# Editing a minibinder against a Lactobacillus hamsteri hydrolase

The surface this binder covers has three parts: an exposed β-strand, a largely hydrophobic helix face beside it, and a glycine-rich loop carrying a tyrosine. It belongs to an alpha beta hydrolase superfamily enzyme from Lactobacillus hamsteri.

Target sequence: MATRYANNIKNRHLKGIFFLGAYADEKGNLSNKNISALSIVASRDGVLNWDKYKANKKYLPADTKFEIIKGGNHGGFGSYGPQKGDRTATISNRMQQNMIAKRLIAWLNSIN

Starting 66-residue minibinder: RRRFTLEPVEPGIYAVFKLTVTPPDGSEPPMDVLIIVGLPDPDDDPDAAERAERHMRTLVDLLRQQ

Here is the predicted structure of the unmutated complex.
Amino acid sequence: MATRYANNIKNRHLKGIFFLGAYADEKGNLSNKNISALSIVASRDGVLNWDKYKANKKYLPADTKFEIIKGGNHGGFGSYGPQKGDRTATISNRMQQNMIAKRLIAWLNSIN
Amino acid sequence: RRRFTLEPVEPGIYAVFKLTVTPPDGSEPPMDVLIIVGLPDPDDDPDAAERAERHMRTLVDLLRQQ
Repeated sequence: MATRYANNIKNRHLKGIFFLGAYADEKGNLSNKNISALSIVASRDGVLNWDKYKANKKYLPADTKFEIIKGGNHGGFGSYGPQKGDRTATISNRMQQNMIAKRLIAWLNSIN
Repeated sequence: RRRFTLEPVEPGIYAVFKLTVTPPDGSEPPMDVLIIVGLPDPDDDPDAAERAERHMRTLVDLLRQQ
């Protein structure tokens, strides 16, 4: 859904797309768009479809950064309650959020 | 300092946000990025969209503190 939105809009100021525990799909293929991408997932995310995450990397630009927050889980991307299948995080929600912020800042600084 | 403005992209869909980054003193045009947040099964957290928005606004506050 969201990658199709980015794919179809005429916004000359749209320079990037930032994924948190999510991934692009075939219908929102951005591989040929002039857009920077950053993908962050959590190593203990038990909710994410890891096969789709890996398979769908091809729908993002070749220079996309794919990063993994060690110890985080799916719940830590939104302070969600317990979820069926999610693994217990080994870091706090606050730590996961701080790590996300640091990586987002670095990525934003890299976009021209 | 850069300014950060966060807004949902569509009403009632809190999984997609637009972050606008405005350089200081109008030296360059503002830059937009989209933030895509994975949501839980609504059966597990029916307030997930509201939590995601609150969580993203906290993220933006952290960016402002840089």

The binder's third strand pairs with the target strand around G16 to L20. Its helix lies across the target's F77 to Y80 loop and the helix face running from Q97 to I105.

All structures here are computed, and each change in binding is a model's judgement of the interface rather than a measurement. Every variant is made from, and compared with, the working design, the best one so far.

## R2->Y

What happens when tyrosine replaces the arginine near the binder's N-terminus? The edit is predicted to be neutral, so R2 stays. Both residues hydrogen-bond to target N109. Tyrosine also reaches target L108 and N112, but binder V33 and L59 each lose a hydrophobic contact, which may cancel the gain.

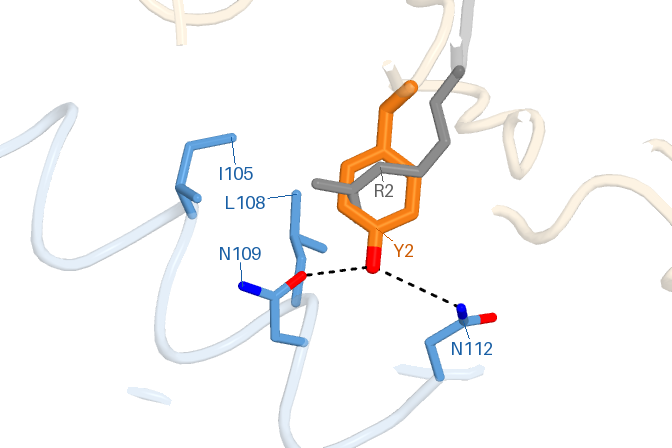
R2->Y beside target L108, N109 and N112, with the old side chain gray, the new one orange and target residues blue. Each close-up shows one of several predicted models, with close polar atoms joined by dashes; the description keeps to bonds found in a majority of the models.

## L63->A

How does alanine fare at the end of the binder's helix? This variant is a better predicted binder and becomes the working design. Alanine keeps leucine's contacts with target A101 and L104 but gives up I105, while binder F4 settles against target I105 and L108. The smaller residue may let the phenylalanine approach.

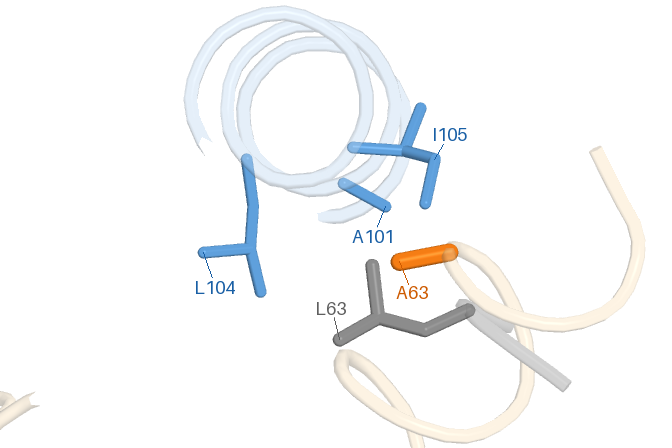
L63->A with target A101, L104 and I105.

## H55->R

Can arginine stand in for histidine in the middle of the binder's helix? The swap is predicted to be deleterious. Histidine fits among target F77, G78, S79 and Q97, hydrogen-bonding to S79 and Q97. Arginine touches only G78 and Q97 and makes neither bond, suggesting that the site suits a compact polar ring.

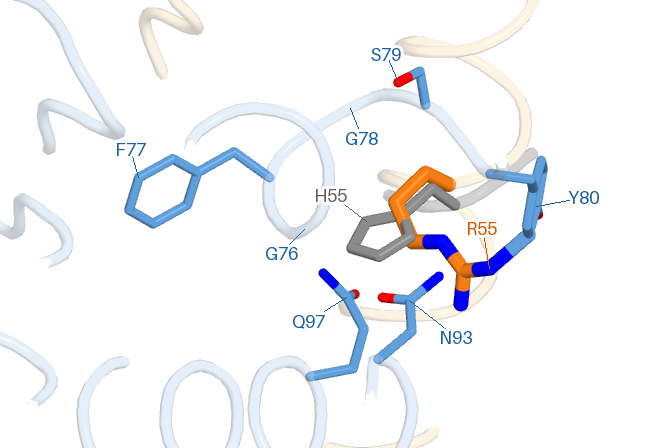
H55->R with target F77, G78, S79 and Q97.

## L39->D

What does a negative charge do in the loop after the binder's third strand? It makes a poorer predicted binder. Leucine rests against target Y80, whereas aspartate leaves that ring and forms a backbone hydrogen bond to target H74. Lost hydrophobic packing, including that between binder V37 and target L20, probably outweighs the new bond.

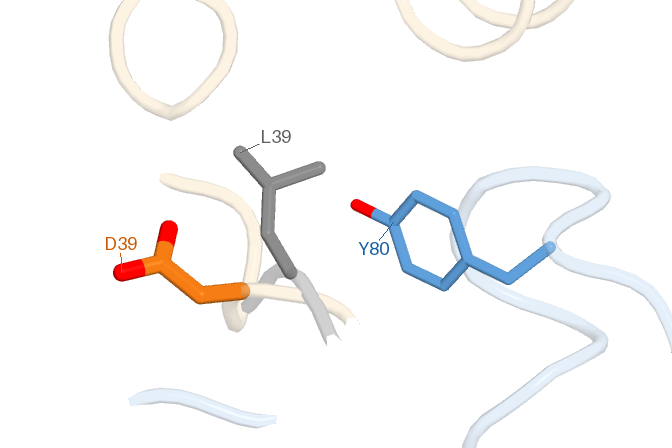
L39->D beside target Y80.

## R2->Y alongside A63

How does tyrosine do at position 2 now that the binder carries A63? Here it is predicted to be harmful. It keeps the bond to target N109 and leans on I105 and L108, while binder V33 loses target L108 and binder A63 loses target A101. Tyrosine may now compete with binder F4 for one patch, so an edit's effect can depend on its background.

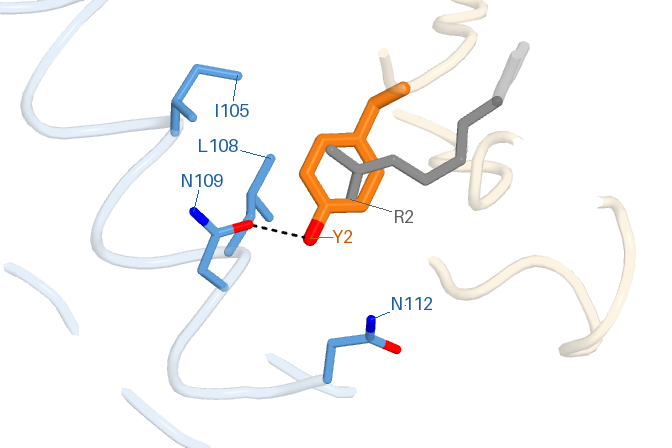
R2->Y with target I105, L108 and N109.

## L19->F

What if the binder's second strand offers an aromatic ring? The result is a poorer predicted binder. Leucine only grazes target L104 and L108, and phenylalanine presses on both. However, binder F4 loses target L108 and binder V37 loses target L20, so the ring may gain its contacts by displacing neighbours.

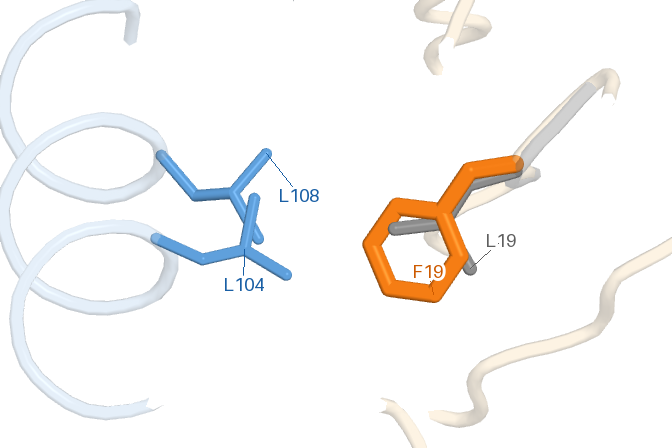
L19->F with target L104 and L108.

## H55->L

Would a purely hydrophobic residue serve at binder position 55? Leucine is predicted to be deleterious. It retains histidine's contacts with target F77, G78 and Q97, but the hydrogen bonds to S79 and Q97 disappear. Arginine loses the same bonds, which points to their importance.

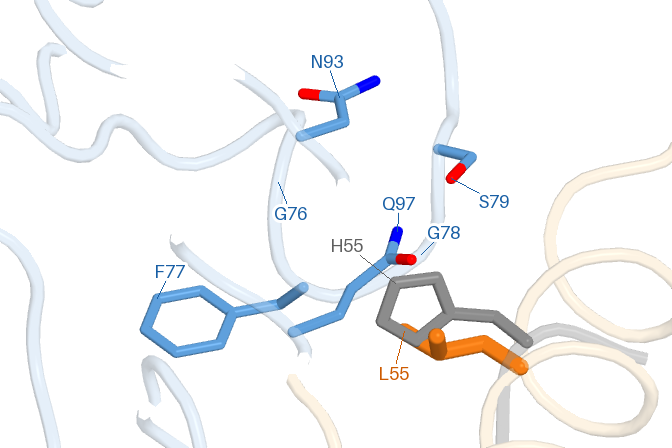
H55->L with target F77, G78, S79 and Q97.

## A52->L

What comes of a larger side chain one turn earlier in the binder's helix? The edit is predicted to be beneficial and joins A63 in the working design. Both residues contact target Y80, but leucine probably covers the ring more fully. Nearby, binder L39 trades its contact with that tyrosine for a backbone hydrogen bond to target H74.

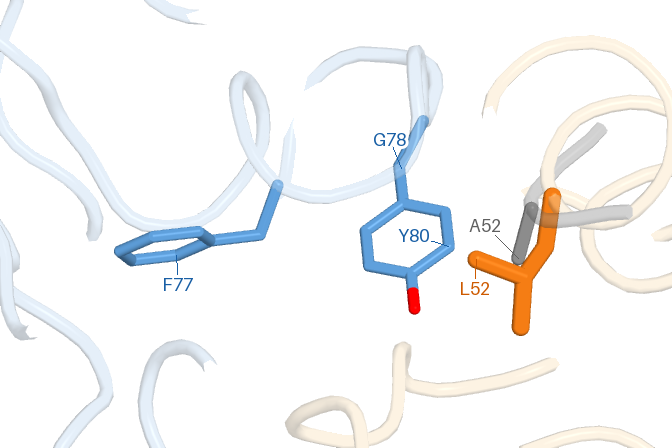
A52->L with target F77, G78 and Y80.

## V33->W

How does the binder's pairing strand take a tryptophan? This variant is a far poorer predicted binder. Tryptophan keeps valine's contacts with target G16, W107 and L108 and adds K15 and I111. Yet binder V21 and M31 lose hydrophobic contacts, and binder P30 loses its backbone bond to target H13. The bulky ring probably crowds a site that valine already fills.

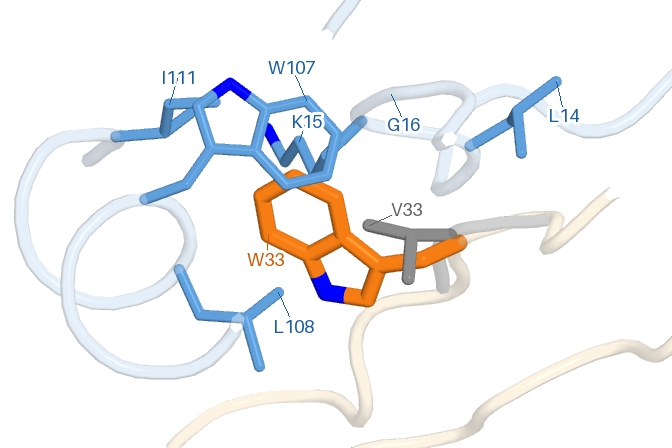
V33->W with target K15, G16, W107, L108 and I111.

## L19->G

What follows from removing the side chain of binder L19? Glycine is predicted to be very harmful. The light touch on target L104 and L108 vanishes, and binder F4 shifts from target I105 to L104. So large an effect suggests that leucine supports the binder's own packing, and glycine may also loosen the strand.

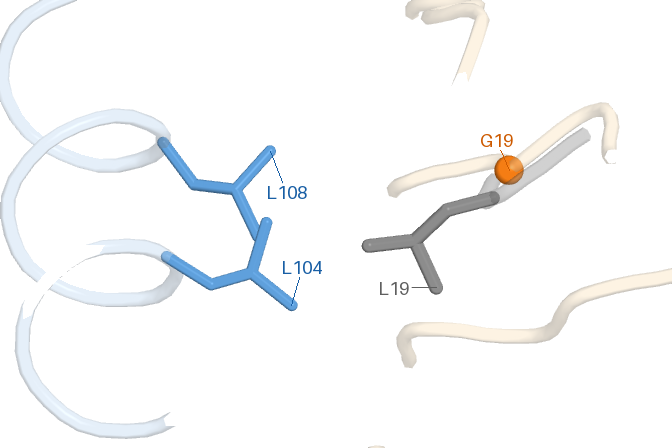
L19->G with target L104 and L108.

## V16->I

Does an extra carbon matter at position 16 of the binder's second strand? Predicted binding is about the same, and V16 stays. Either residue touches target A2, so the added bulk seems to find nothing new to cover.

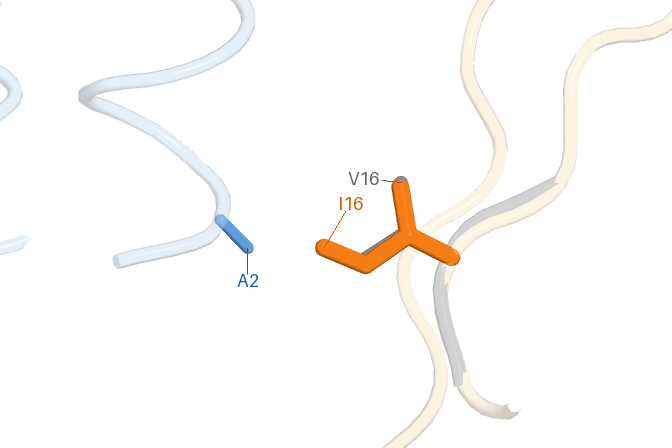
V16->I beside target A2.

## R2->L

What about leucine at binder position 2? It gives a poorer predicted binder. Arginine's hydrogen bond to target N109 is lost, leucine only brushes I105 and N109, and binder F4 slips off target I105. The bond probably helps, although the tyrosine variant alongside A63 shows that keeping it is not enough.

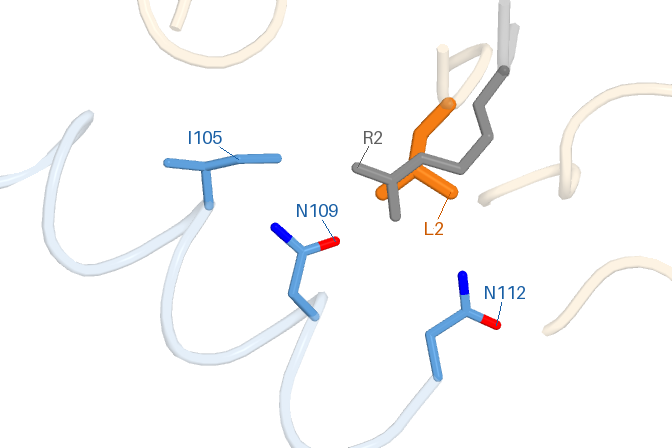
R2->L with target I105, N109 and N112.

## I36->V

How does trimming an isoleucine affect the binder's pairing strand? The edit is predicted to be harmless, though without a gain I36 remains. Valine loses target T3 but still contacts A2, I17 and F19 and keeps the backbone bonds to F18 and L20. Either β-branched residue appears to support the pairing.

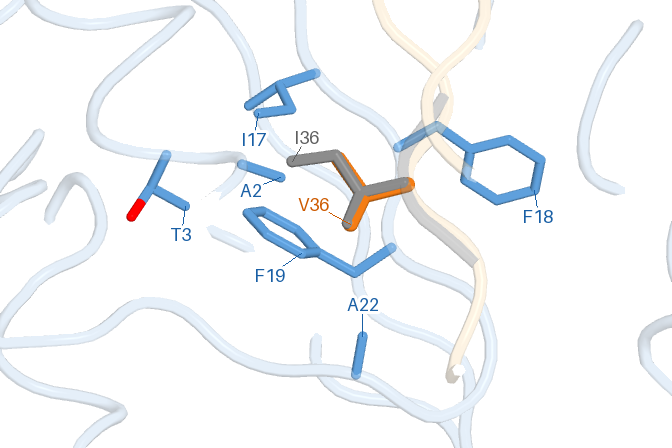
I36->V with target A2, T3, I17, F18 and F19.

## D32->H

Can histidine replace aspartate near the start of that strand? The change is predicted to be neutral and is not carried forward. Hydrogen bonds to target N11 and H13 go, while packing against H13 and L14 and the backbone bond to K15 survive. The lost bonds lie at the end of the pairing, where water may readily replace them.

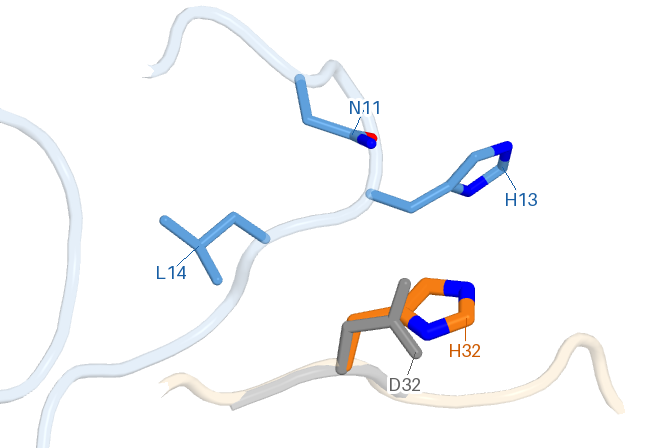
D32->H with target N11, H13 and L14.

## L19->I

What if binder L19 becomes its isomer? Isoleucine is predicted to be strongly deleterious. It loses leucine's glancing contact with target L104 and L108, while binder F4 and V21 lose target I105 and L108 respectively. Together with phenylalanine and glycine, this suggests that leucine's particular shape positions its neighbours, though the contacts alone don't explain the size of the drop.

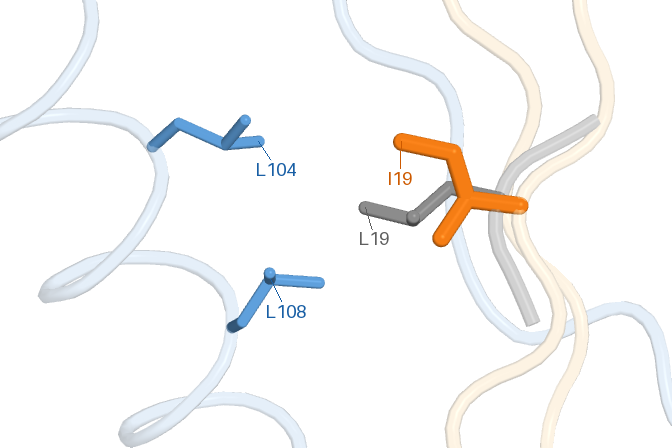
L19->I with target L104 and L108.

## G38->R

How does arginine fare just past the binder's third strand? The variant is a poorer predicted binder. Arginine reaches target H74 and keeps the backbone bond to Y80, but loses glycine's backbone pairing with L20. Binder L39 and D41 also lose hydrogen bonds, so glycine probably permits a close approach that a side chain disturbs.

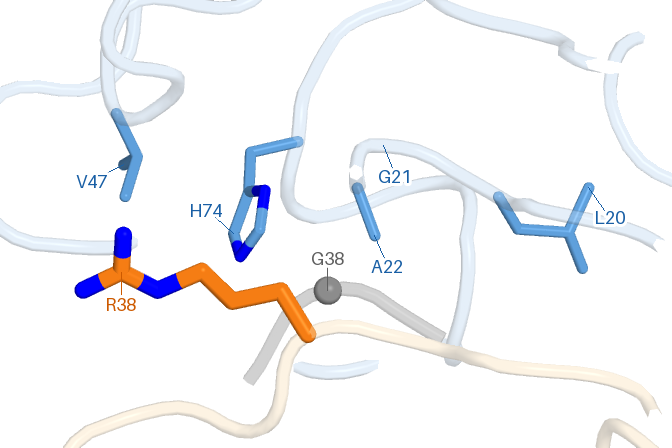
G38->R with target L20, G21, A22 and H74.

## V16->L

What does leucine do at binder position 16? It is predicted to be neutral, and valine is retained. Leucine keeps the contact with target A2 and adds Y5. As with isoleucine, the site seems to tolerate more hydrophobic bulk without rewarding it.

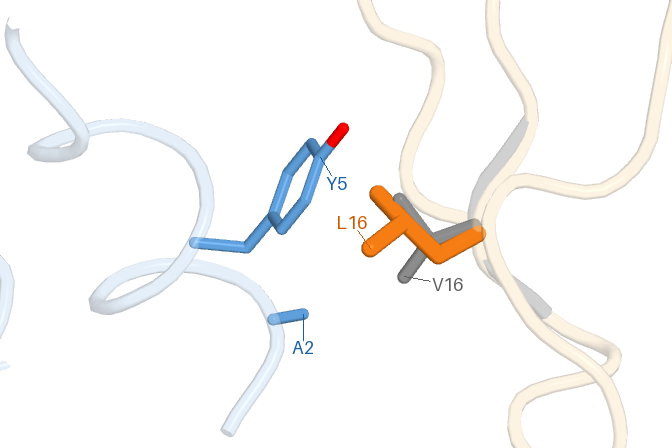
V16->L with target A2 and Y5.

## A52->L/L63->A and what the target wants

The best design overall carries A52->L/L63->A. It is a far better predicted binder than the start, and its interface is modelled with confidence.

Final sequence: RRRFTLEPVEPGIYAVFKLTVTPPDGSEPPMDVLIIVGLPDPDDDPDAAERLERHMRTLVDLARQQ

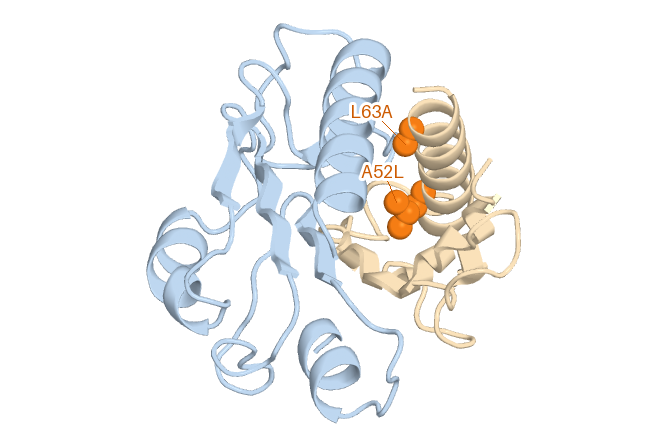
The final complex, with the target pale blue, the binder pale orange and the A52->L/L63->A side chains as orange spheres.

The predictions favor a binder strand that pairs with the target's backbone from K15 to L20, using a compact V33, hydrophobic L34 and I35, isoleucine or valine at 36, and glycine at 38. On the binder's helix they favor leucine at 52 against target Y80, histidine at 55 bonding to target S79 and Q97, and a small residue at 63, which seems to let binder F4 reach the target helix. They also prefer leucine at binder positions 19 and 39 and arginine at 2, while 16 and 32 tolerate the substitutions tried.

They disfavor a bulky ring at binder position 33, aspartate at 39, arginine at 38, and every replacement tried at 19 or 55. In these models, extra contacts at one residue bring no benefit when they unsettle the fit around it.